# Nanobody mutations against hemin uptake protein HemP

The target is hemin uptake protein HemP from Hyphomicrobiales.

Target sequence: MIEYQPRYQTRTDEMVAELRKAAGAAAPMDPKLVIKRKTAEIATAMALLHGGDWRVQVDHHAGMVLVVRR

Starting nanobody, numbered sequentially along the chain: QVQLVESGGGVVQPGRSLRLSCAASGSISSFAVLGWYRQAPGKQRELVASILTSNGYTNYADSVKGRFTISRDNSKNTMYLQMNSLKPEDTAVYYCYATRFLSETDDVLELRSYWGQGTQVTVSS

Predicted complex (target, then binder):
């Protein structure tokens, strides 16, 4: 049985909204940079748990974010 | 160039302890994950222990929890594996490894591993 973990992407919009409310109009981070940083964190966590090499691929045109073991 | 050199392996009796060291040629703080793998004869290489460099969070294989401890000393550019209560099943070549990010393009990021040569640990009566 494959163990399924929730994706952090579902919380990104909530976090941005909360930061805007708390900061009273603080500028939001660049969403492309947010995606790059968050997927790097996911790859690092996977390497911590399972070892091995990991690849992050972001395809904004196709609407895909991929973190895979190599 | 990243070089990792293990030391501290040997032949010991069951129940004894060994401490493995892994010296790095570059700063270990530049890596995302540091860790130890082992490979017994005829088996696949398996993760033993790992540590997250950003905050020190550790992870262990179930077979070694409570017996093995991973640690690091950034000032000596060295990580360690303390192996207590050794069992014959722990007999293997132990490899240290380190991972860091390599950016290939704006849309592709690789987390790439670097490996030492390995050090033999033999646990037998």
């Amino acid at each position: 049985m494959i163990e399924y973990q929730p994706r952090y992407q579902t919380r990104t919009d909530e976090m941005v909204a909360e930061l805007r409310k708390a900061a009273g109009a603080a500028a939001p981070m660049d969403p492309k940079l947010v995606i790059k940083r968050k997927t790097a964190e996911i790859a690092t966590a996977m390497a911590l748990l399972h070892g091995g090499d990991w690849r992050v691929q972001v395809d904004h045109h196709a609407g895909m974010v991929l973190v895979v073991r190599r | 160039q990243v070089q990792l050199v293990e030391s501290g392996g040997g032949v010991v009796q069951p129940g004894r302890s060994l401490r493995l060291s892994c010296a790095a040629s570059g700063s270990i703080s530049s890596f995302a994950v540091l860790g130890w793998y082992r490979q017994a004869p005829g088996k696949q290489r398996e993760l033993v222990a790992s540590i997250l460099t950003s905050n020190g969070y550790t992870n262990y294989a179930d077979s070694v929890k409570g017996r093995f401890t991973i640690s690091r000393d950034n000032s000596k550019n060295t990580m360690y594996l303390q192996m207590n209560s050794l069992k014959p099943e722990d007999t293997a070549v132990y490899y240290c490894y380190a991972t860091r990010f390599l950016s290939e393009t704006d849309d592709v990021l690789e987390l790439r591993s670097y490996w030492g040569q390995g050090t033999q640990v033999t646990v037998s009566s």

None of these binders has been made or tested; all structures and effects on binding are computed predictions.

## Trial 1: Asn59Tyr/Ser113Asn

Q: In CDR2, the binder's Asn59 touches target Leu48 and Leu49 and hydrogen-bonds to the Leu48 backbone. In CDR3, Ser113 hydrogen-bonds to target Asp53. After Asn59Tyr/Ser113Asn, is binding predicted to be more or less avid?

A: Far less avid, it seems. No reliable complex emerges, so the cause is unclear, though either larger side chain might disrupt a close-fitting hydrogen bond. The starting nanobody remains the parent sequence.

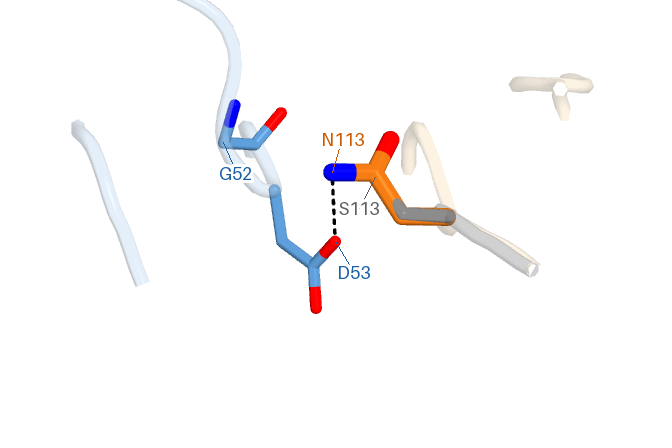
Ser113Asn near target Gly52 and Asp53, with the old side chain gray, the new one orange and target residues blue. Throughout, dashed lines are the polar contacts of just the one model drawn; the text follows the consensus of the predictions, so the two can differ.

## Trial 2: Tyr57Met/Ser113His

Q: The binder's Tyr57, in CDR2, rests against Leu48 of the target helix, while Ser113 bonds to Asp53 in the target loop. How would you characterise the impact of Tyr57Met/Ser113His on the bound state?

A: It is predicted to be destabilised, and both mutations are dropped. The binder's placement is again uncertain, leaving no contacts to explain the loss.

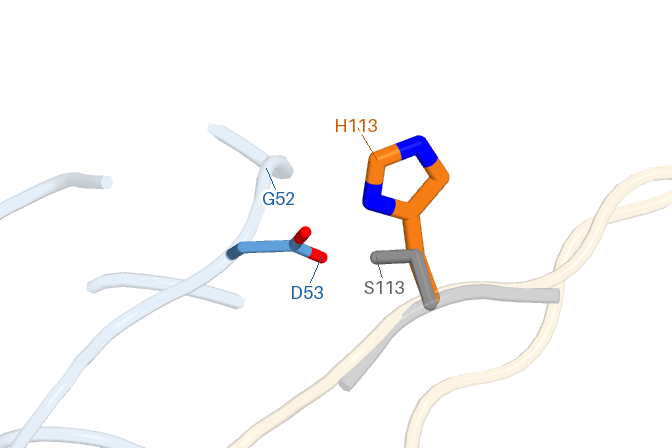
Ser113His beside target Gly52 and Asp53.

## Trial 3: Asp107Gly/Arg112Thr

Q: In CDR3, Asp107 forms a backbone hydrogen bond with Val58 of the target strand, and Arg112 grazes target Asp53. Is Asp107Gly/Arg112Thr likely to strengthen binding?

A: No, it is predicted to be about neutral, and the parent sequence stands. Gly107 keeps the backbone bond, which needs no side chain, and Thr112 still only grazes Asp53. Small gains and losses elsewhere may cancel.

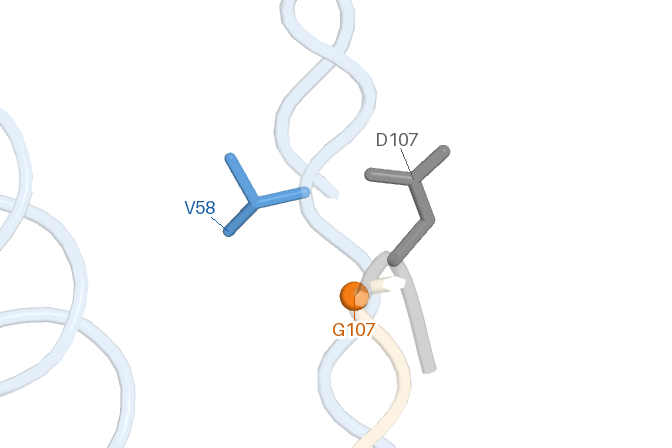
Asp107Gly by target Val58, with the old binder laid onto the new pose.

## Trial 4: Leu109Met/Glu110Asp

Q: The binder's Leu109, in CDR3, contacts target Ala40 and Val56 and pairs with the Val56 backbone. Glu110 forms a salt bridge with target Arg55. After Leu109Met/Glu110Asp, does the modelled binder hold on more or less avidly?

A: More avidly, it seems, and this becomes the parent sequence. Met109 keeps those contacts and also reaches target Lys36, while Asp110 bridges to both Arg55 and Arg70. The flexible methionine may fill the space between helix and strand better, and the shorter acid may sit better between the arginines. Their contributions cannot be separated.

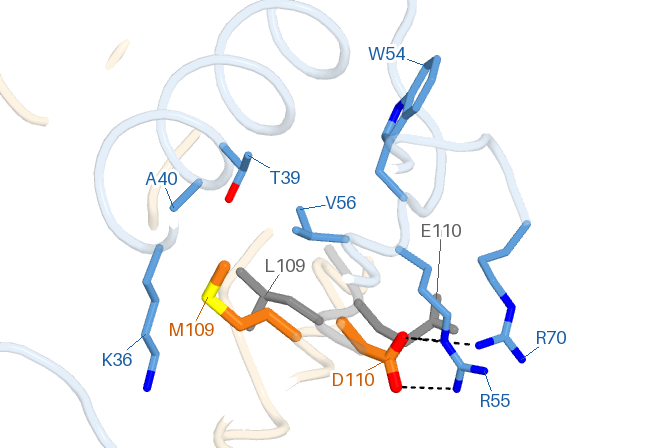
Leu109Met/Glu110Asp among target Lys36, Ala40, Arg55, Val56 and Arg70, with the old binder laid onto the new pose.

## Trial 5: Ala32Asn/Thr99Ser

Q: Ala32 in CDR1 brushes target Thr44, and Thr99 in CDR3 brushes target Gly52. What does Ala32Asn/Thr99Ser do to the bound state?

A: The model has it stabilised, and both mutations join the parent sequence. Asn32 remains marginal at Thr44, Ser99 lightly touches target Ala47, and the binder's Leu52 settles back against target Leu48. These modest shifts do not clearly explain the gain.

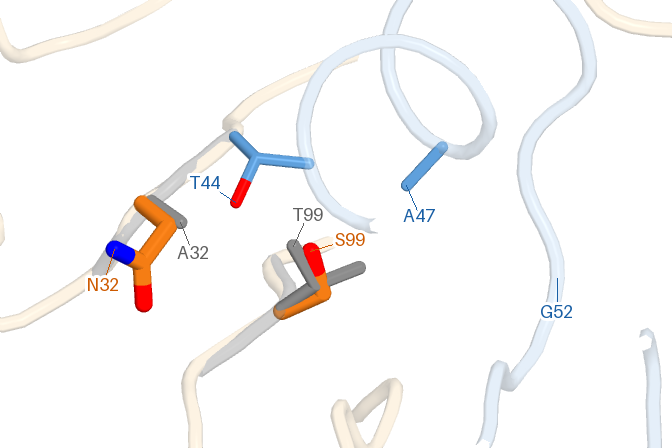
Ala32Asn/Thr99Ser near target Thr44, Ala47 and Gly52.

## Trial 6: Asp107Arg/Ser113Asp

Q: The binder's Asp107 pairs with the target's Val58 backbone. Ser113 now hydrogen-bonds to target Gly52 as well as Asp53. Is Asp107Arg/Ser113Asp likely to strengthen binding?

A: No, it is predicted to weaken it greatly, so neither is kept. Arg107 preserves the backbone bond, but Asp113 puts a negative charge beside Asp53. Repulsion is a plausible cause, and the binder's framework Tyr37 also slips away from target His50 and Gly51.

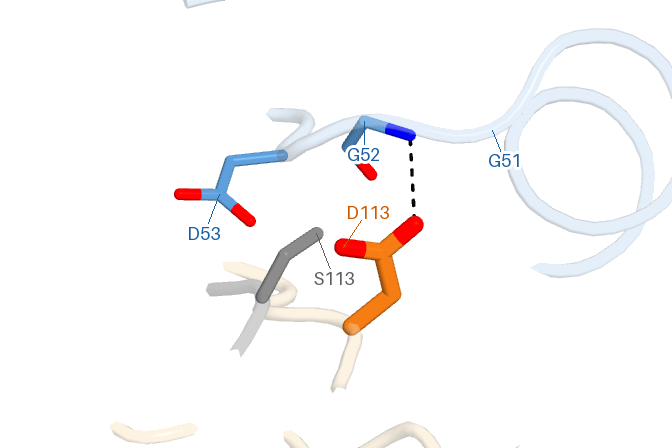
Ser113Asp beside target Gly51, Gly52 and Asp53.

## Trial 7: Asp106Trp/Asp110Ser

Q: In CDR3, Asp106 forms a salt bridge with target Lys36, and Asp110 with target Arg55. After Asp106Trp/Asp110Ser, is predicted binding more or less avid?

A: Much less avid, it seems, and the parent sequence is unchanged. Trp106 only skims Lys36, Ser110 only skims target Trp54, and the binder's Val33 and Met109 lose contacts on the helix. Removing both acids probably costs attraction to this positively charged surface.

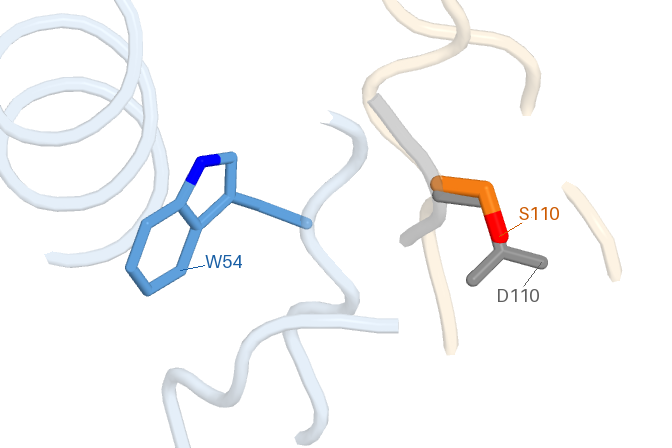
Asp110Ser near target Trp54, with the old binder laid onto the new pose.

## Trial 8: Tyr57Phe/Val108Ile

Q: The binder's Tyr57 lies against target Leu48, and Val108, in CDR3, against target Arg55. How would you characterise the impact of Tyr57Phe/Val108Ile on the bound state?

A: It is essentially unaltered in the prediction, and the pair is not adopted. Both new residues keep the same partners, suggesting that the tyrosine hydroxyl is dispensable and that isoleucine's extra carbon adds little.

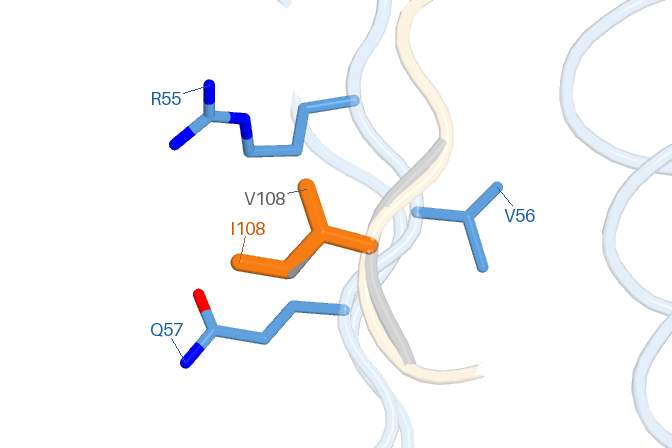
Val108Ile along target Arg55, Val56 and Gln57.

## Trial 9: Asp106Leu/Asp107Asn

Q: The binder's Asp106 pairs with the charge of target Lys36, and Asp107 with the backbone of target Val58. Is Asp106Leu/Asp107Asn likely to strengthen binding?

A: No, the computed effect is roughly neutral, and the parent sequence stays. Asn107 retains the backbone bond. Leu106 trades the salt bridge for nonpolar contact with target Leu33 and Lys36, which may compensate. That bridge thus looks replaceable, hinting that Trial 7 suffered from the bulky Trp106 or the loss of Asp110.

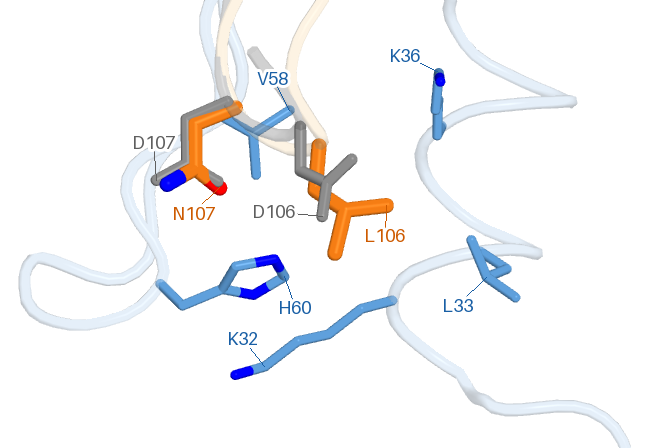
Asp106Leu/Asp107Asn near target Leu33, Lys36 and Val58.

## Trial 10: Tyr97Phe/Leu111Phe

Q: At the base of CDR3, Tyr97 hydrogen-bonds to the backbone of target Ala47. The binder's Leu111 nestles against target Ala43 and Trp54 and pairs with the Trp54 backbone. After Tyr97Phe/Leu111Phe, is binding expected to be more or less avid?

A: Less avid, it seems, so both are discarded. Phe97 has no lasting target contact. Phe111 keeps Trp54 but meets Thr44 and Ala47 in place of Ala43, while the binder's Val33 and Asn59 lose helix contacts. The ring may be too large for leucine's niche, though either mutation could be responsible.

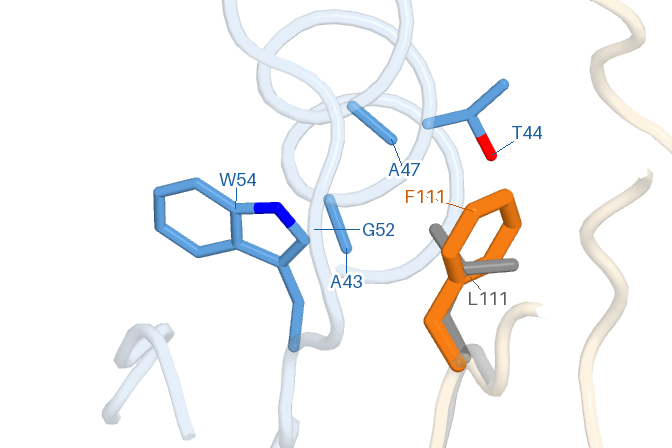
Leu111Phe among target Ala43, Thr44, Ala47 and Trp54.

## Trial 11: Tyr57Pro/Ser113Asp

Q: The binder's Tyr57 covers target Leu48, and Ser113 bonds to target Gly52 and Asp53. How does Tyr57Pro/Ser113Asp affect the bound state?

A: It is predicted to be strongly destabilised, and the parent sequence is retained. Pro57 loses Leu48, and Asp113 again faces the like charge of Asp53. The surrounding contacts shift just as in Trial 6, which points to the shared aspartate, although proline may add its own penalty.

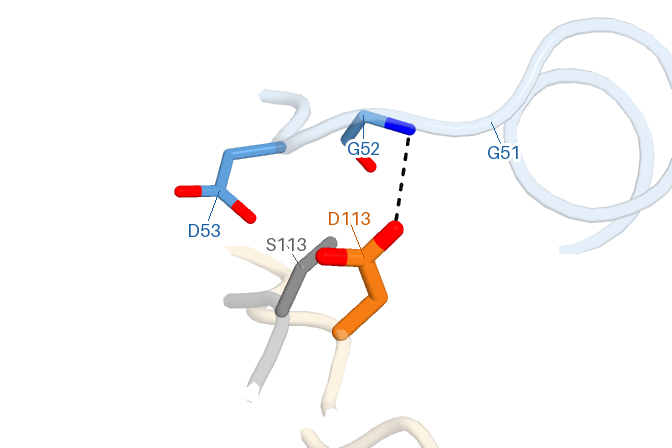
Ser113Asp next to target Gly51, Gly52 and Asp53.

## Trial 12: Tyr97Val/Ser113Gln

Q: The binder's Tyr97 bonds to the target's Ala47 backbone, and Ser113 to the Gly52–Asp53 loop. Is Tyr97Val/Ser113Gln likely to strengthen binding?

A: Yes, the predicted gain is large, and this becomes the parent sequence. Val97 makes no steady target contact. Gln113 lies against Gly52 and keeps hydrogen bonds to Gly52 and Asp53, while the binder's Glu104 gains contact with target Lys36.

A smaller residue at 97 may relieve crowding, and glutamine may fit the loop without aspartate's repulsion. Asparagine and histidine at 113 appeared in poorer designs, so neutrality alone may not suffice. Neither mutation can take sole credit.

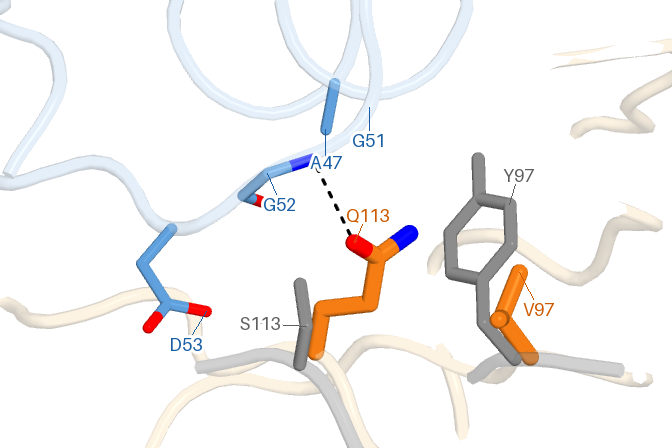
Tyr97Val/Ser113Gln near target Ala47, Gly51, Gly52 and Asp53.

## Trial 13: Leu52Val/Asp107Gly

Q: Leu52 in CDR2 presses against target Leu48, and the binder's Asp107 pairs with the target's Val58 backbone. After Leu52Val/Asp107Gly, does the modelled binder attach more or less avidly?

A: Far less avidly, it seems, and neither is carried forward. Gly107 keeps its bond, but Val52 no longer holds Leu48, and the binder's framework Leu47 loses target His50. Since Gly107 was tolerated in Trial 3, the shortened side chain at 52 is the likelier cause.

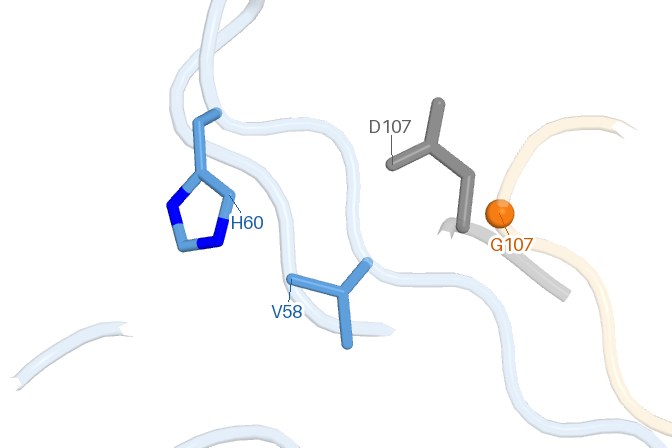
Asp107Gly near target Val58 and His60.

## Trial 14: Leu52Ile/Leu111Pro

Q: The binder's Leu52 contacts target Leu48, while Leu111 contacts target Ala43 and Trp54 and bonds to the Trp54 backbone. What is the impact of Leu52Ile/Leu111Pro on the bound state?

A: It is severely destabilised in the prediction, so the parent sequence stands. No dependable binding arrangement is found. Proline lacks a backbone NH and could break the pairing with the target strand, but isoleucine's different branching may also matter.

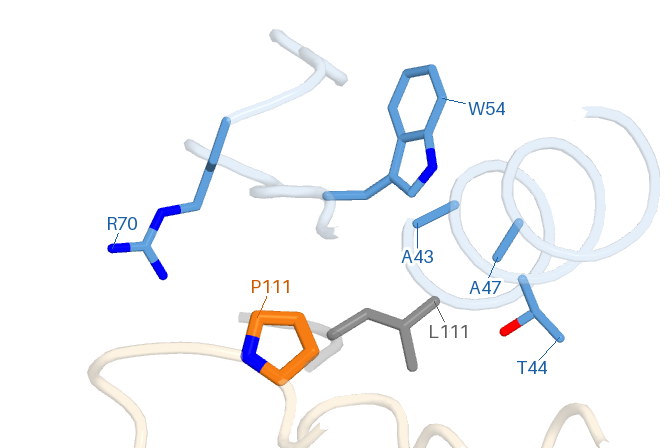
Leu111Pro near target Ala43, Thr44, Ala47 and Trp54, with the variant laid onto the earlier design's pose.

## Trial 15: Val97Tyr/Arg112Lys

Q: The binder's Val97 has no steady target partner, and Arg112 now forms a salt bridge with target Asp53. Is Val97Tyr/Arg112Lys likely to strengthen binding?

A: No, it is predicted to weaken it greatly, and both are rejected. Lys112 keeps the bridge. Tyr97 touches target Leu48, but the binder's Val33 loses Ala47 and Leu48 on the target helix. Together with Trial 12, this suggests that tyrosine crowds the interface, though lysine's effect is not isolated.

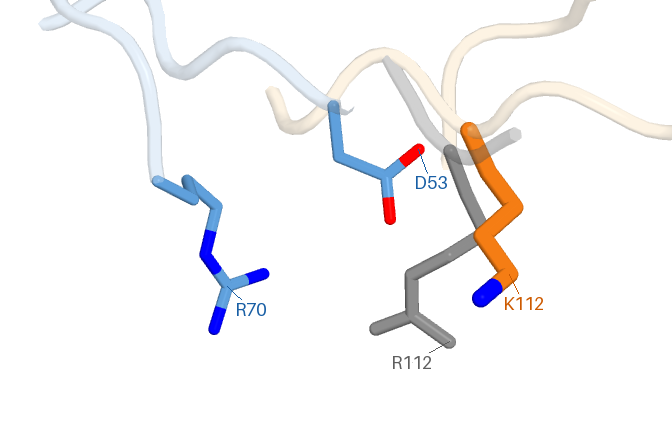
Arg112Lys beside target Asp53 and Arg70.

## Trial 16: Glu104Tyr/Leu111Tyr

Q: In CDR3, Glu104 lies against target Lys36 and forms a salt bridge with it, while Leu111 sits between target Ala43 and Trp54. After Glu104Tyr/Leu111Tyr, is predicted binding more or less avid?

A: Much less avid, it seems, and the parent sequence is kept. The complex cannot be modelled reliably. Losing the acid, forcing a ring into leucine's niche, or both could account for this.

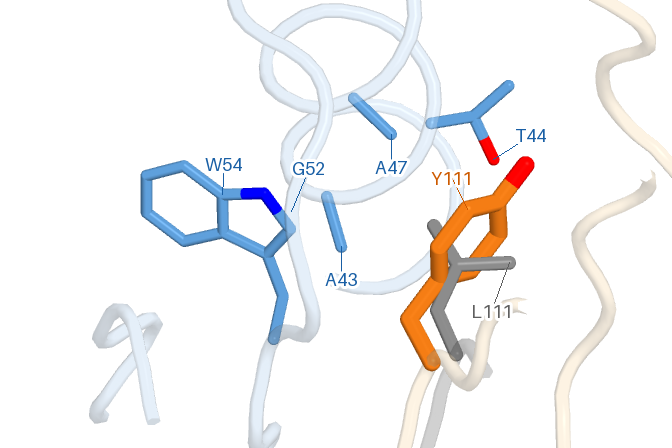
Leu111Tyr among target Ala43, Thr44, Ala47 and Trp54.

## The resulting design

The best design comes from Trial 12 and carries Ala32Asn/Tyr97Val/Thr99Ser/Leu109Met/Glu110Asp/Ser113Gln. It is predicted to bind far better than the starting nanobody, with a confidently modelled interface.

Final sequence: QVQLVESGGGVVQPGRSLRLSCAASGSISSFNVLGWYRQAPGKQRELVASILTSNGYTNYADSVKGRFTISRDNSKNTMYLQMNSLKPEDTAVYYCVASRFLSETDDVMDLRQYWGQGTQVTVSS

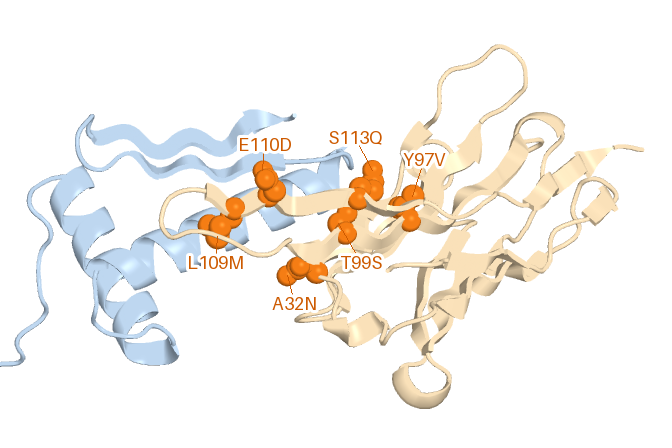
The final complex, with the target pale blue, the binder pale orange and side chains that differ from the start as orange spheres.

## What HemP wants from a binder

Along the target's Trp54–Val58 strand, the predictions favor backbone pairing through binder positions 107, 109 and 111. The side chain at 107 appears flexible in identity. Methionine at 109 and leucine at 111 supply nonpolar contact between strand and helix, and every design with an aromatic or proline at 111 fares worse.

On the helix, they favor surrounding target Leu48 with the binder's Val33, Leu52 and an aromatic at 57, with Ser50 and Asn59 bonding to its backbone. Designs with valine or isoleucine at 52 do poorly. Nearby, the small Val97 is preferred to an aromatic, even without a steady contact of its own.

Around these contacts, the predictions favor complementary charges: binder Asp110 by target Arg55 and Arg70, Glu104 by Lys36, and Arg112 by Asp53. At the Gly52–Asp53 loop they favor neutral Gln113 and disfavor aspartate. Because the mutations come in pairs, each single-position preference remains an inference.